Client: The target is the short-chain dehydrogenase/reductase SDR (FabG) from uncultured marine thaumarchaeote KM3_26_B10.

Target sequence: MTEEDWNRYHNQLFLGFCLLLQKIKINDGGYIFLISSNVIKEPNPKLVISSAYRSAFSSVFKILSKEFASKQISCINIAPGPISTDRTKELIDDVEAFAKTLPMKRLGKPQEIGDFVKSIVEHDIKYLTGAVINFDGANSNFVF

Starting minibinder: SPYAELISYLAQHITTATIIIILDDDTINVFVFNDNKLKYLRISADDDDDDVDEVEEVDVDELLDADADVFEELLD

Structure prediction before any mutation:
Amino acid sequence: MTEEDWNRYHNQLFLGFCLLLQKIKINDGGYIFLISSNVIKEPNPKLVISSAYRSAFSSVFKILSKEFASKQISCINIAPGPISTDRTKELIDDVEAFAKTLPMKRLGKPQEIGDFVKSIVEHDIKYLTGAVINFDGANSNFVF
Amino acid sequence: SPYAELISYLAQHITTATIIIILDDDTINVFVFNDNKLKYLRISADDDDDDVDEVEEVDVDELLDADADVFEELLD
Repeated sequence: MTEEDWNRYHNQLFLGFCLLLQKIKINDGGYIFLISSNVIKEPNPKLVISSAYRSAFSSVFKILSKEFASKQISCINIAPGPISTDRTKELIDDVEAFAKTLPMKRLGKPQEIGDFVKSIVEHDIKYLTGAVINFDGANSNFVF
Repeated sequence: SPYAELISYLAQHITTATIIIILDDDTINVFVFNDNKLKYLRISADDDDDDVDEVEEVDVDELLDADADVFEELLD
């Protein structure tokens, strides 16, 4: 890991994310969804930097949720677990064996995330804001 | 692509302004649904400065009527 790698990630992704949030205009009563996790990752040195800034993104997003609440804008952080996609099928040698290690004995489907988001917006669910929702079939060990 | 399916579902049911921010390993993909328009923005940590620019703004009705290739181009 070089200082240049850290500076690039900080200056382009983290500051870019923060500045984007400050400049985004969205109508009152709107929604902001952050899809914050992908449990299938490439092994590379960027995982250290990426992990550090994922926590920072979540903190900034929580603060944003408090600022937008008065405008009835809901900000929801969705943290997916293992999801069945073409990419995960290519990256996992034995998907069936991997699935047996999961509490639900299967990977999640992309449509499940889509249906969750759609249901919140379609039914005008506003009081769920500032939360981190583990969408992972009970795979994580975090209570929180 | 997992967010292609999510964005497709939202395009069919846009009734309220919605922003989807997807954190990938070294990119941030931002989809803005507002006033029956979809806008896509990408932020990357790679060496290419142009990855921050607005990629496209399309009428959602045109996107729903277009073939799948147009929808995939918007998301790539």

Consultant: All structures and binding outcomes here are computed rather than measured.

Client: What happens with I28M and V30F in the binder?

Consultant: The pair is predicted to be neutral, so the starting design stays. F30 extends beyond the target's L20 to F17, L21 and I24, while M28 keeps the target's F17 and F57 but loses L13. Gain and loss may cancel on this hydrophobic surface.

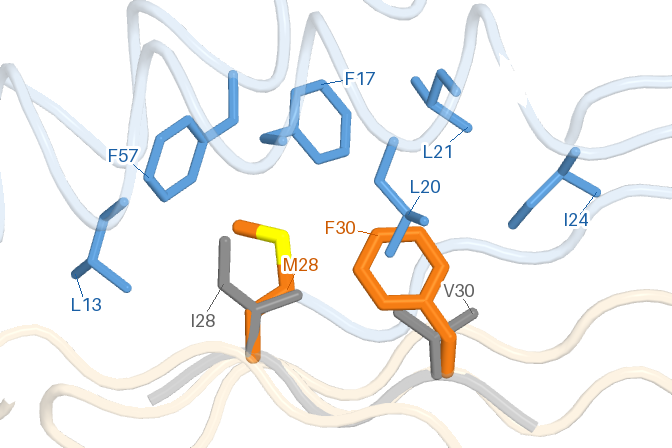
I28M and V30F near the target's L13, F17 and L20, with old side chains gray, new ones orange and target residues blue. The close-ups each come from a single predicted structure, whose polar contacts are dashed; the discussion ignores those that don't recur across predictions.

Client: And T18V with D46T?

Consultant: Predicted binding is about the same, and neither is kept. V18 adds the target's V121 to threonine's contact with F33, but binder L10 and H13 lose contacts. Position 46 only grazes the target either way.

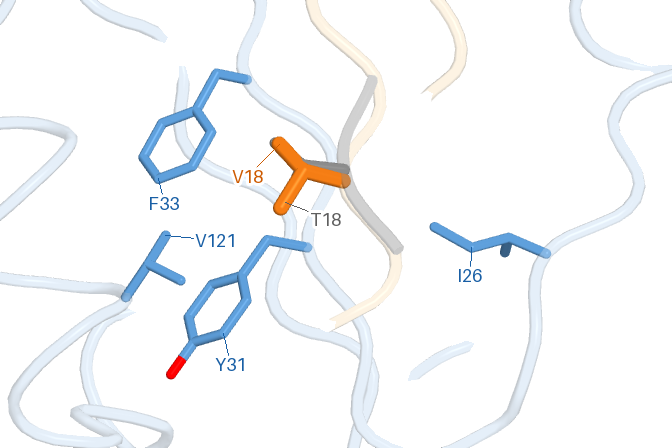
T18V beside the target's F33 and V121.

Client: What about A45L with D48E?

Consultant: This variant is predicted to bind more tightly and becomes the best design so far. Like alanine, L45 touches the target's L13 and hydrogen-bonds to R8 through its backbone, but it also lies against R8 and Y9. E48 merely brushes the target's Q12, which aspartate did not steadily reach. Leucine's larger nonpolar surface is the likelier cause, though neither mutation is tested alone.

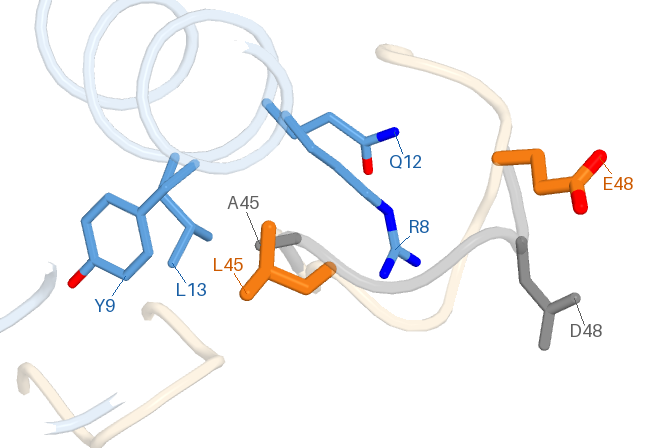
A45L and D48E with the target's R8, Y9, Q12 and L13.

Client: How do A17G and I20L fare on that design?

Consultant: They are predicted to be neutral and are left out. G17 gives up contact with the target's I26, and L20 of the binder keeps the target's I35 but loses F33. The backbone hydrogen bond from position 17 to the target's Y31 survives, and new contacts from binder P2 and Y3 may compensate.

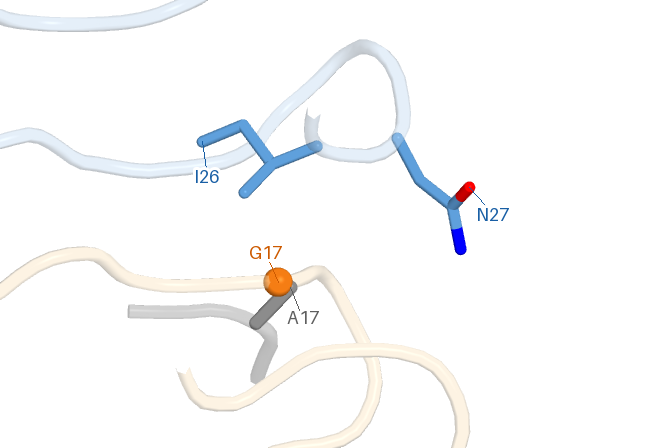
A17G near the target's I26 and N27.

Client: What do Y9F and T18I do?

Consultant: The variant is expected to be a weaker binder and is dropped. Binder Y9 had rested on the target's Q111, G114, D115 and K118, hydrogen-bonding to D115, whereas F9 has no steady contact. The whole binder docks differently, with position 18 moving from the target's F33 to L13, F17 and R54, so neither mutation can be singled out.

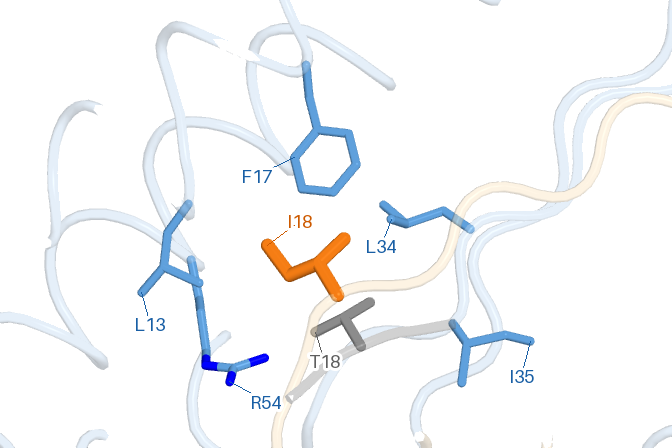
T18I with the target's L13, F17 and R54, the old binder overlaid on the new pose.

Client: And Y9F paired with L45V?

Consultant: That is predicted to be deleterious, so neither stays. F9 keeps tyrosine's neighbors but has no hydroxyl to bond with the target's D115. V45 still meets the target's R8, Y9 and L13, without the backbone hydrogen bond to R8. Either lost bond could matter.

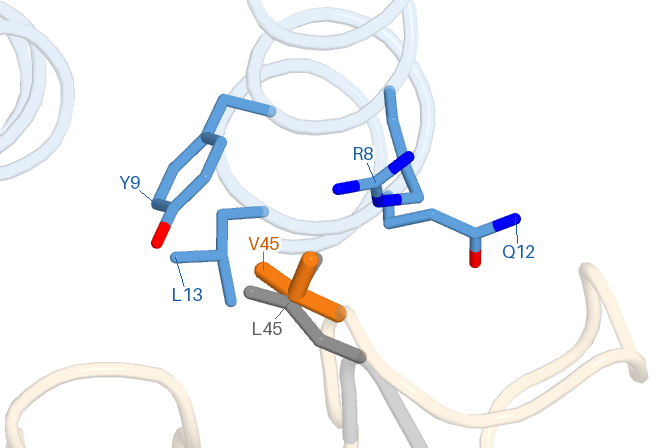
L45V beside the target's R8, Y9 and L13.

Client: What comes of L23V with I28F?

Consultant: They are predicted to make the design bind more weakly, and are discarded. The shorter V23 keeps the target's F57 but loses F17, L34, S36 and a backbone hydrogen bond to S37. F28 meets the same residues as isoleucine, so underfilling at position 23 is the more visible problem.

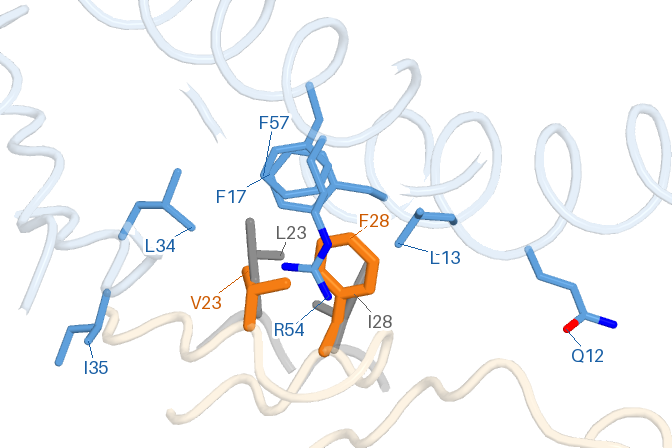
L23V and I28F among the target's L13, F17, L34 and F57.

Client: How about T16K and N34Q?

Consultant: This pair is predicted to be beneficial, and it joins A45L and D48E in the best design so far. Position 16 trades the target's Y31 for contact with V121, a hydrogen bond to its backbone and a salt bridge to D124. Asparagine 34 hardly reached the target's N27, while the longer Q34 hydrogen-bonds to it and to the backbone of K25 and N27, and touches I26. Binder T15 also gains hydrogen bonds to the target's E122. Long polar side chains seem to suit this rim, though their separate shares are unknown.

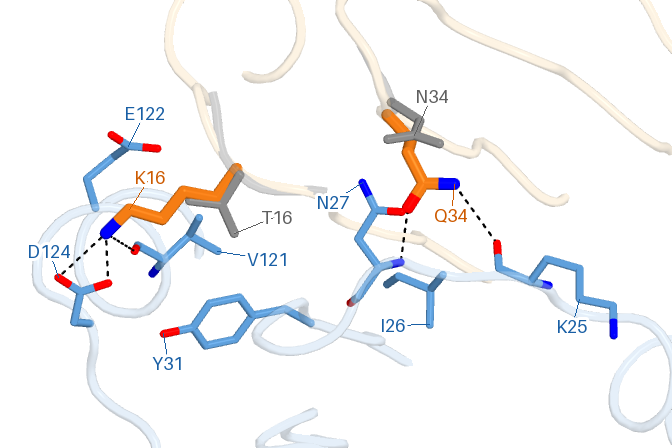
T16K and N34Q with the target's K25, N27, V121 and D124.

Client: What is the effect of L6A with A17F?

Consultant: A weaker binder is expected, and both are set aside. A6 loses leucine's contact with the target's I113, and binder Y9 slips off G114 and D115. F17 of the binder keeps alanine's contacts and adds the target's N27. A looser first helix in the binder is a plausible explanation.

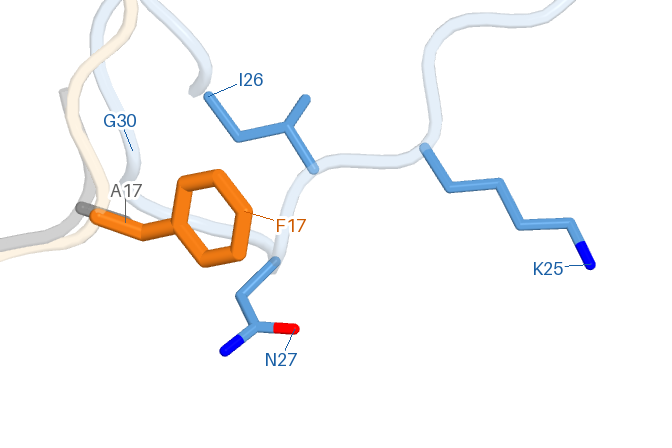
A17F near the target's I26 and N27.

Client: And A17G with I43F?

Consultant: The variant is predicted to bind more weakly and is not kept. G17 again loses the target's I26, F43 covers the same G16 and L20 as isoleucine, and binder T15 lets go of E122. Since A17G was tolerated earlier, the bulky ring or the new context may be responsible.

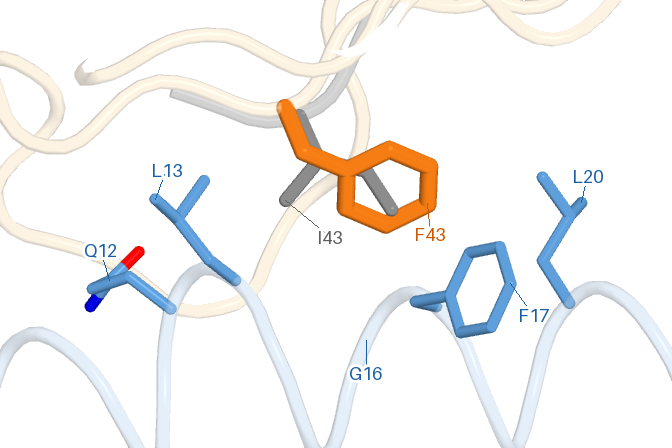
I43F against the target's G16 and L20.

Client: What about two tryptophans, H13W and I19W?

Consultant: They are predicted to be deleterious, so the design is unchanged. W13 adds the target's V121 to K118, and W19 retains isoleucine's contacts with I24, I26 and I32. Those contacts do not explain the decline, though the bulk may disturb binder T15, which loses its hydrogen bonds to the target's E122.

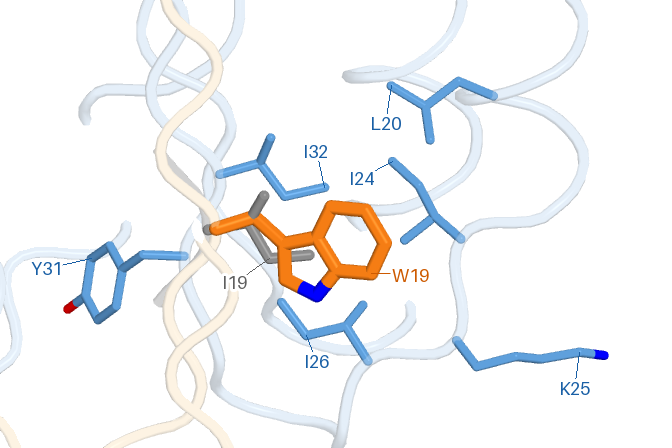
I19W among the target's I24, I26 and I32.

Client: How do L23M and L41Y compare?

Consultant: The change is predicted to be neutral and is not adopted. M23 loses the target's F17 and S36 but, unlike valine, keeps L34 and the backbone bond to S37. Y41 settles against the target's L20 and I24, where leucine only grazed L20, perhaps balancing the loss.

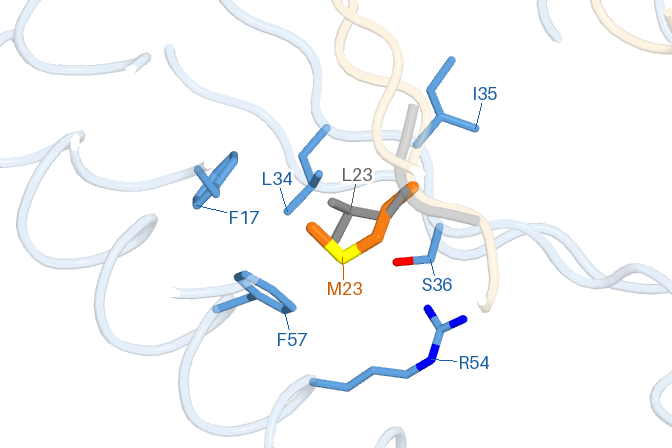
L23M with the target's F17, L34, S36 and F57.

Client: What happens with A17V and L45R?

Consultant: This design is expected to be a weaker binder and is passed over. Both positions keep their partners, but binder Q34 loses its hydrogen bonds to the target's backbone. Arginine also brings positive charge beside the target's R8, which may be unfavorable.

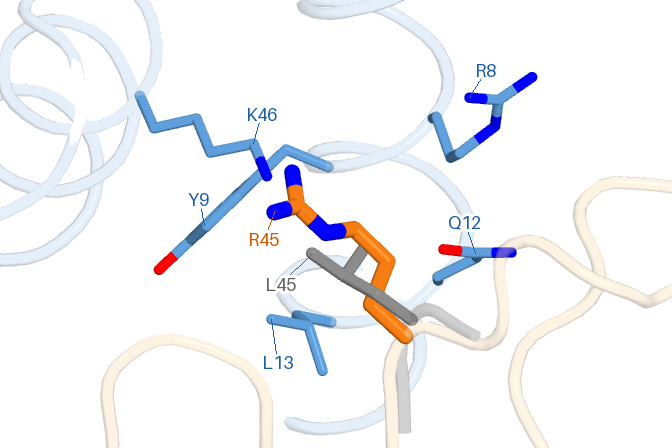
L45R near the target's R8, Y9, Q12 and L13.

Client: And Y9T with D25W?

Consultant: The combination is predicted to bind more weakly, so it is dropped. The short T9 has no steady contact, forfeiting the hydrogen bond to the target's D115. W25 exchanges aspartate's hydrogen bond to the target's S50 for contact with N44 and K46. Both polar losses could contribute.

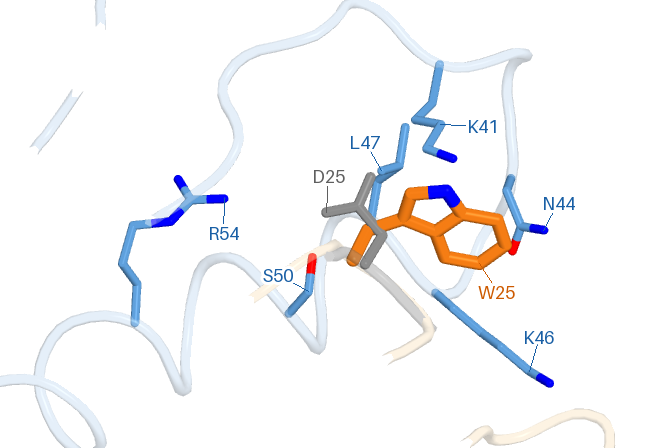
D25W near the target's N44, K46 and S50.

Client: What about the conservative pair L10I and I43V?

Consultant: It is predicted to be deleterious and is not carried forward. I10 keeps the target's V117 but loses G114, while V43 keeps G16 and swaps L20 for L13. Binder T15 also loosens from the target's E122. Branching and length may matter against these helices.

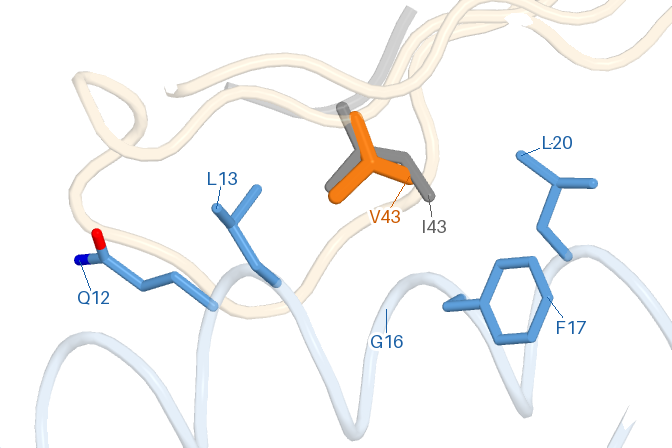
I43V with the target's L13, G16 and L20.

Client: How do I19S and I28L turn out?

Consultant: The variant is expected to be a weaker binder, and neither mutation is retained. S19 keeps its backbone bonds to the target's Y31 and F33 but loses I24, leaving a small polar group in a hydrophobic pocket. That probably outweighs the new contact between L28 and the target's L20.

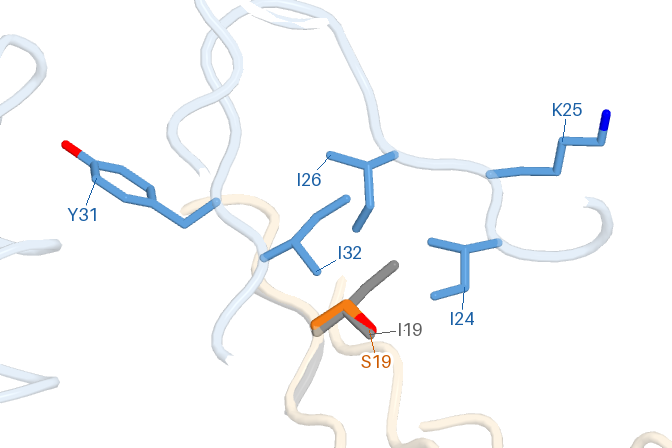
I19S among the target's I24, I26 and I32.

Client: And L10F with I21W?

Consultant: The design is predicted to bind far more weakly, in a different pose, and is discarded. Position 10 moves from the target's G114 and V117 to L20, K23 and I24. W21 touches the target's I35 instead of L34 and loses the backbone bonds to F33 and I35. One or both rings probably cannot fit the original arrangement.

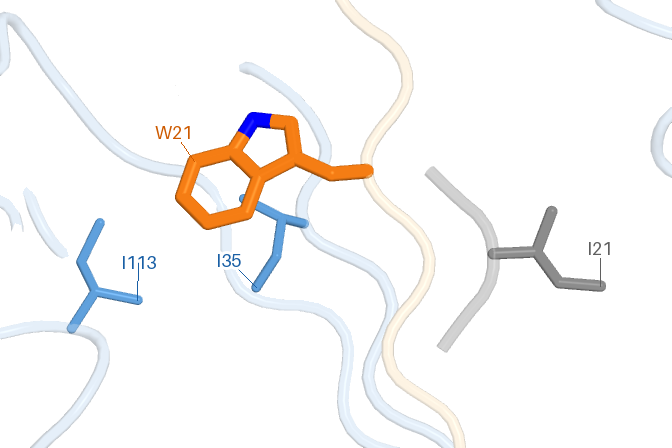
I21W near the target's I35 and I113, the old binder overlaid on the new pose.

Client: Which design is best overall?

Consultant: The one carrying T16K, N34Q, A45L and D48E. It is predicted to bind far more tightly than the start, with a confidently modelled interface.

Final sequence: SPYAELISYLAQHITKATIIIILDDDTINVFVFQDNKLKYLRISLDDEDDDVDEVEEVDVDELLDADADVFEELLD

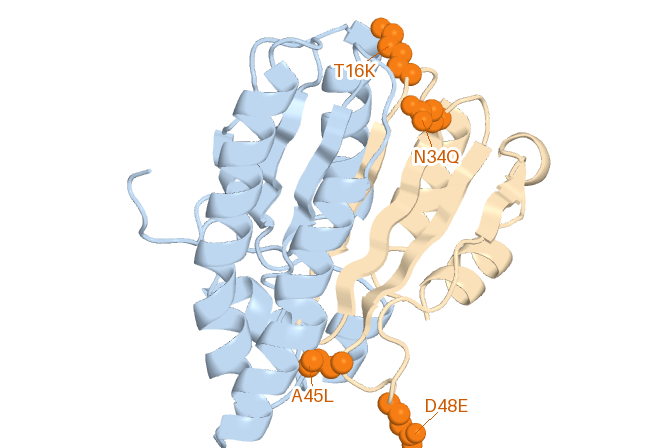
The final complex, with the target pale blue, the binder pale orange and side chains changed from the start as orange spheres.

Client: What does this target want from a binder?

Consultant: The predictions favor backbone pairing of binder residues 17 to 23 with the target's Y31 to S37, supported by isoleucine at 19 and 21 and leucine or perhaps methionine at 23. Binder L6 and L10 suit the target's I113 to V117, with Y9 supplying a hydroxyl to D115. Binder I28, V30, I43 and L45 cover the target's helix from R8 to L20. At the rim, polar reach is favored: binder T15 to the target's E122, K16 to D124 and Q34 to K25 and N27.

Although the mutations come in pairs, the predictions argue against shrinking binder positions 6, 19, 23 or 43, placing large rings at 10, 19, 21 or 43, removing the hydroxyl at 9, or putting a positive charge at 45.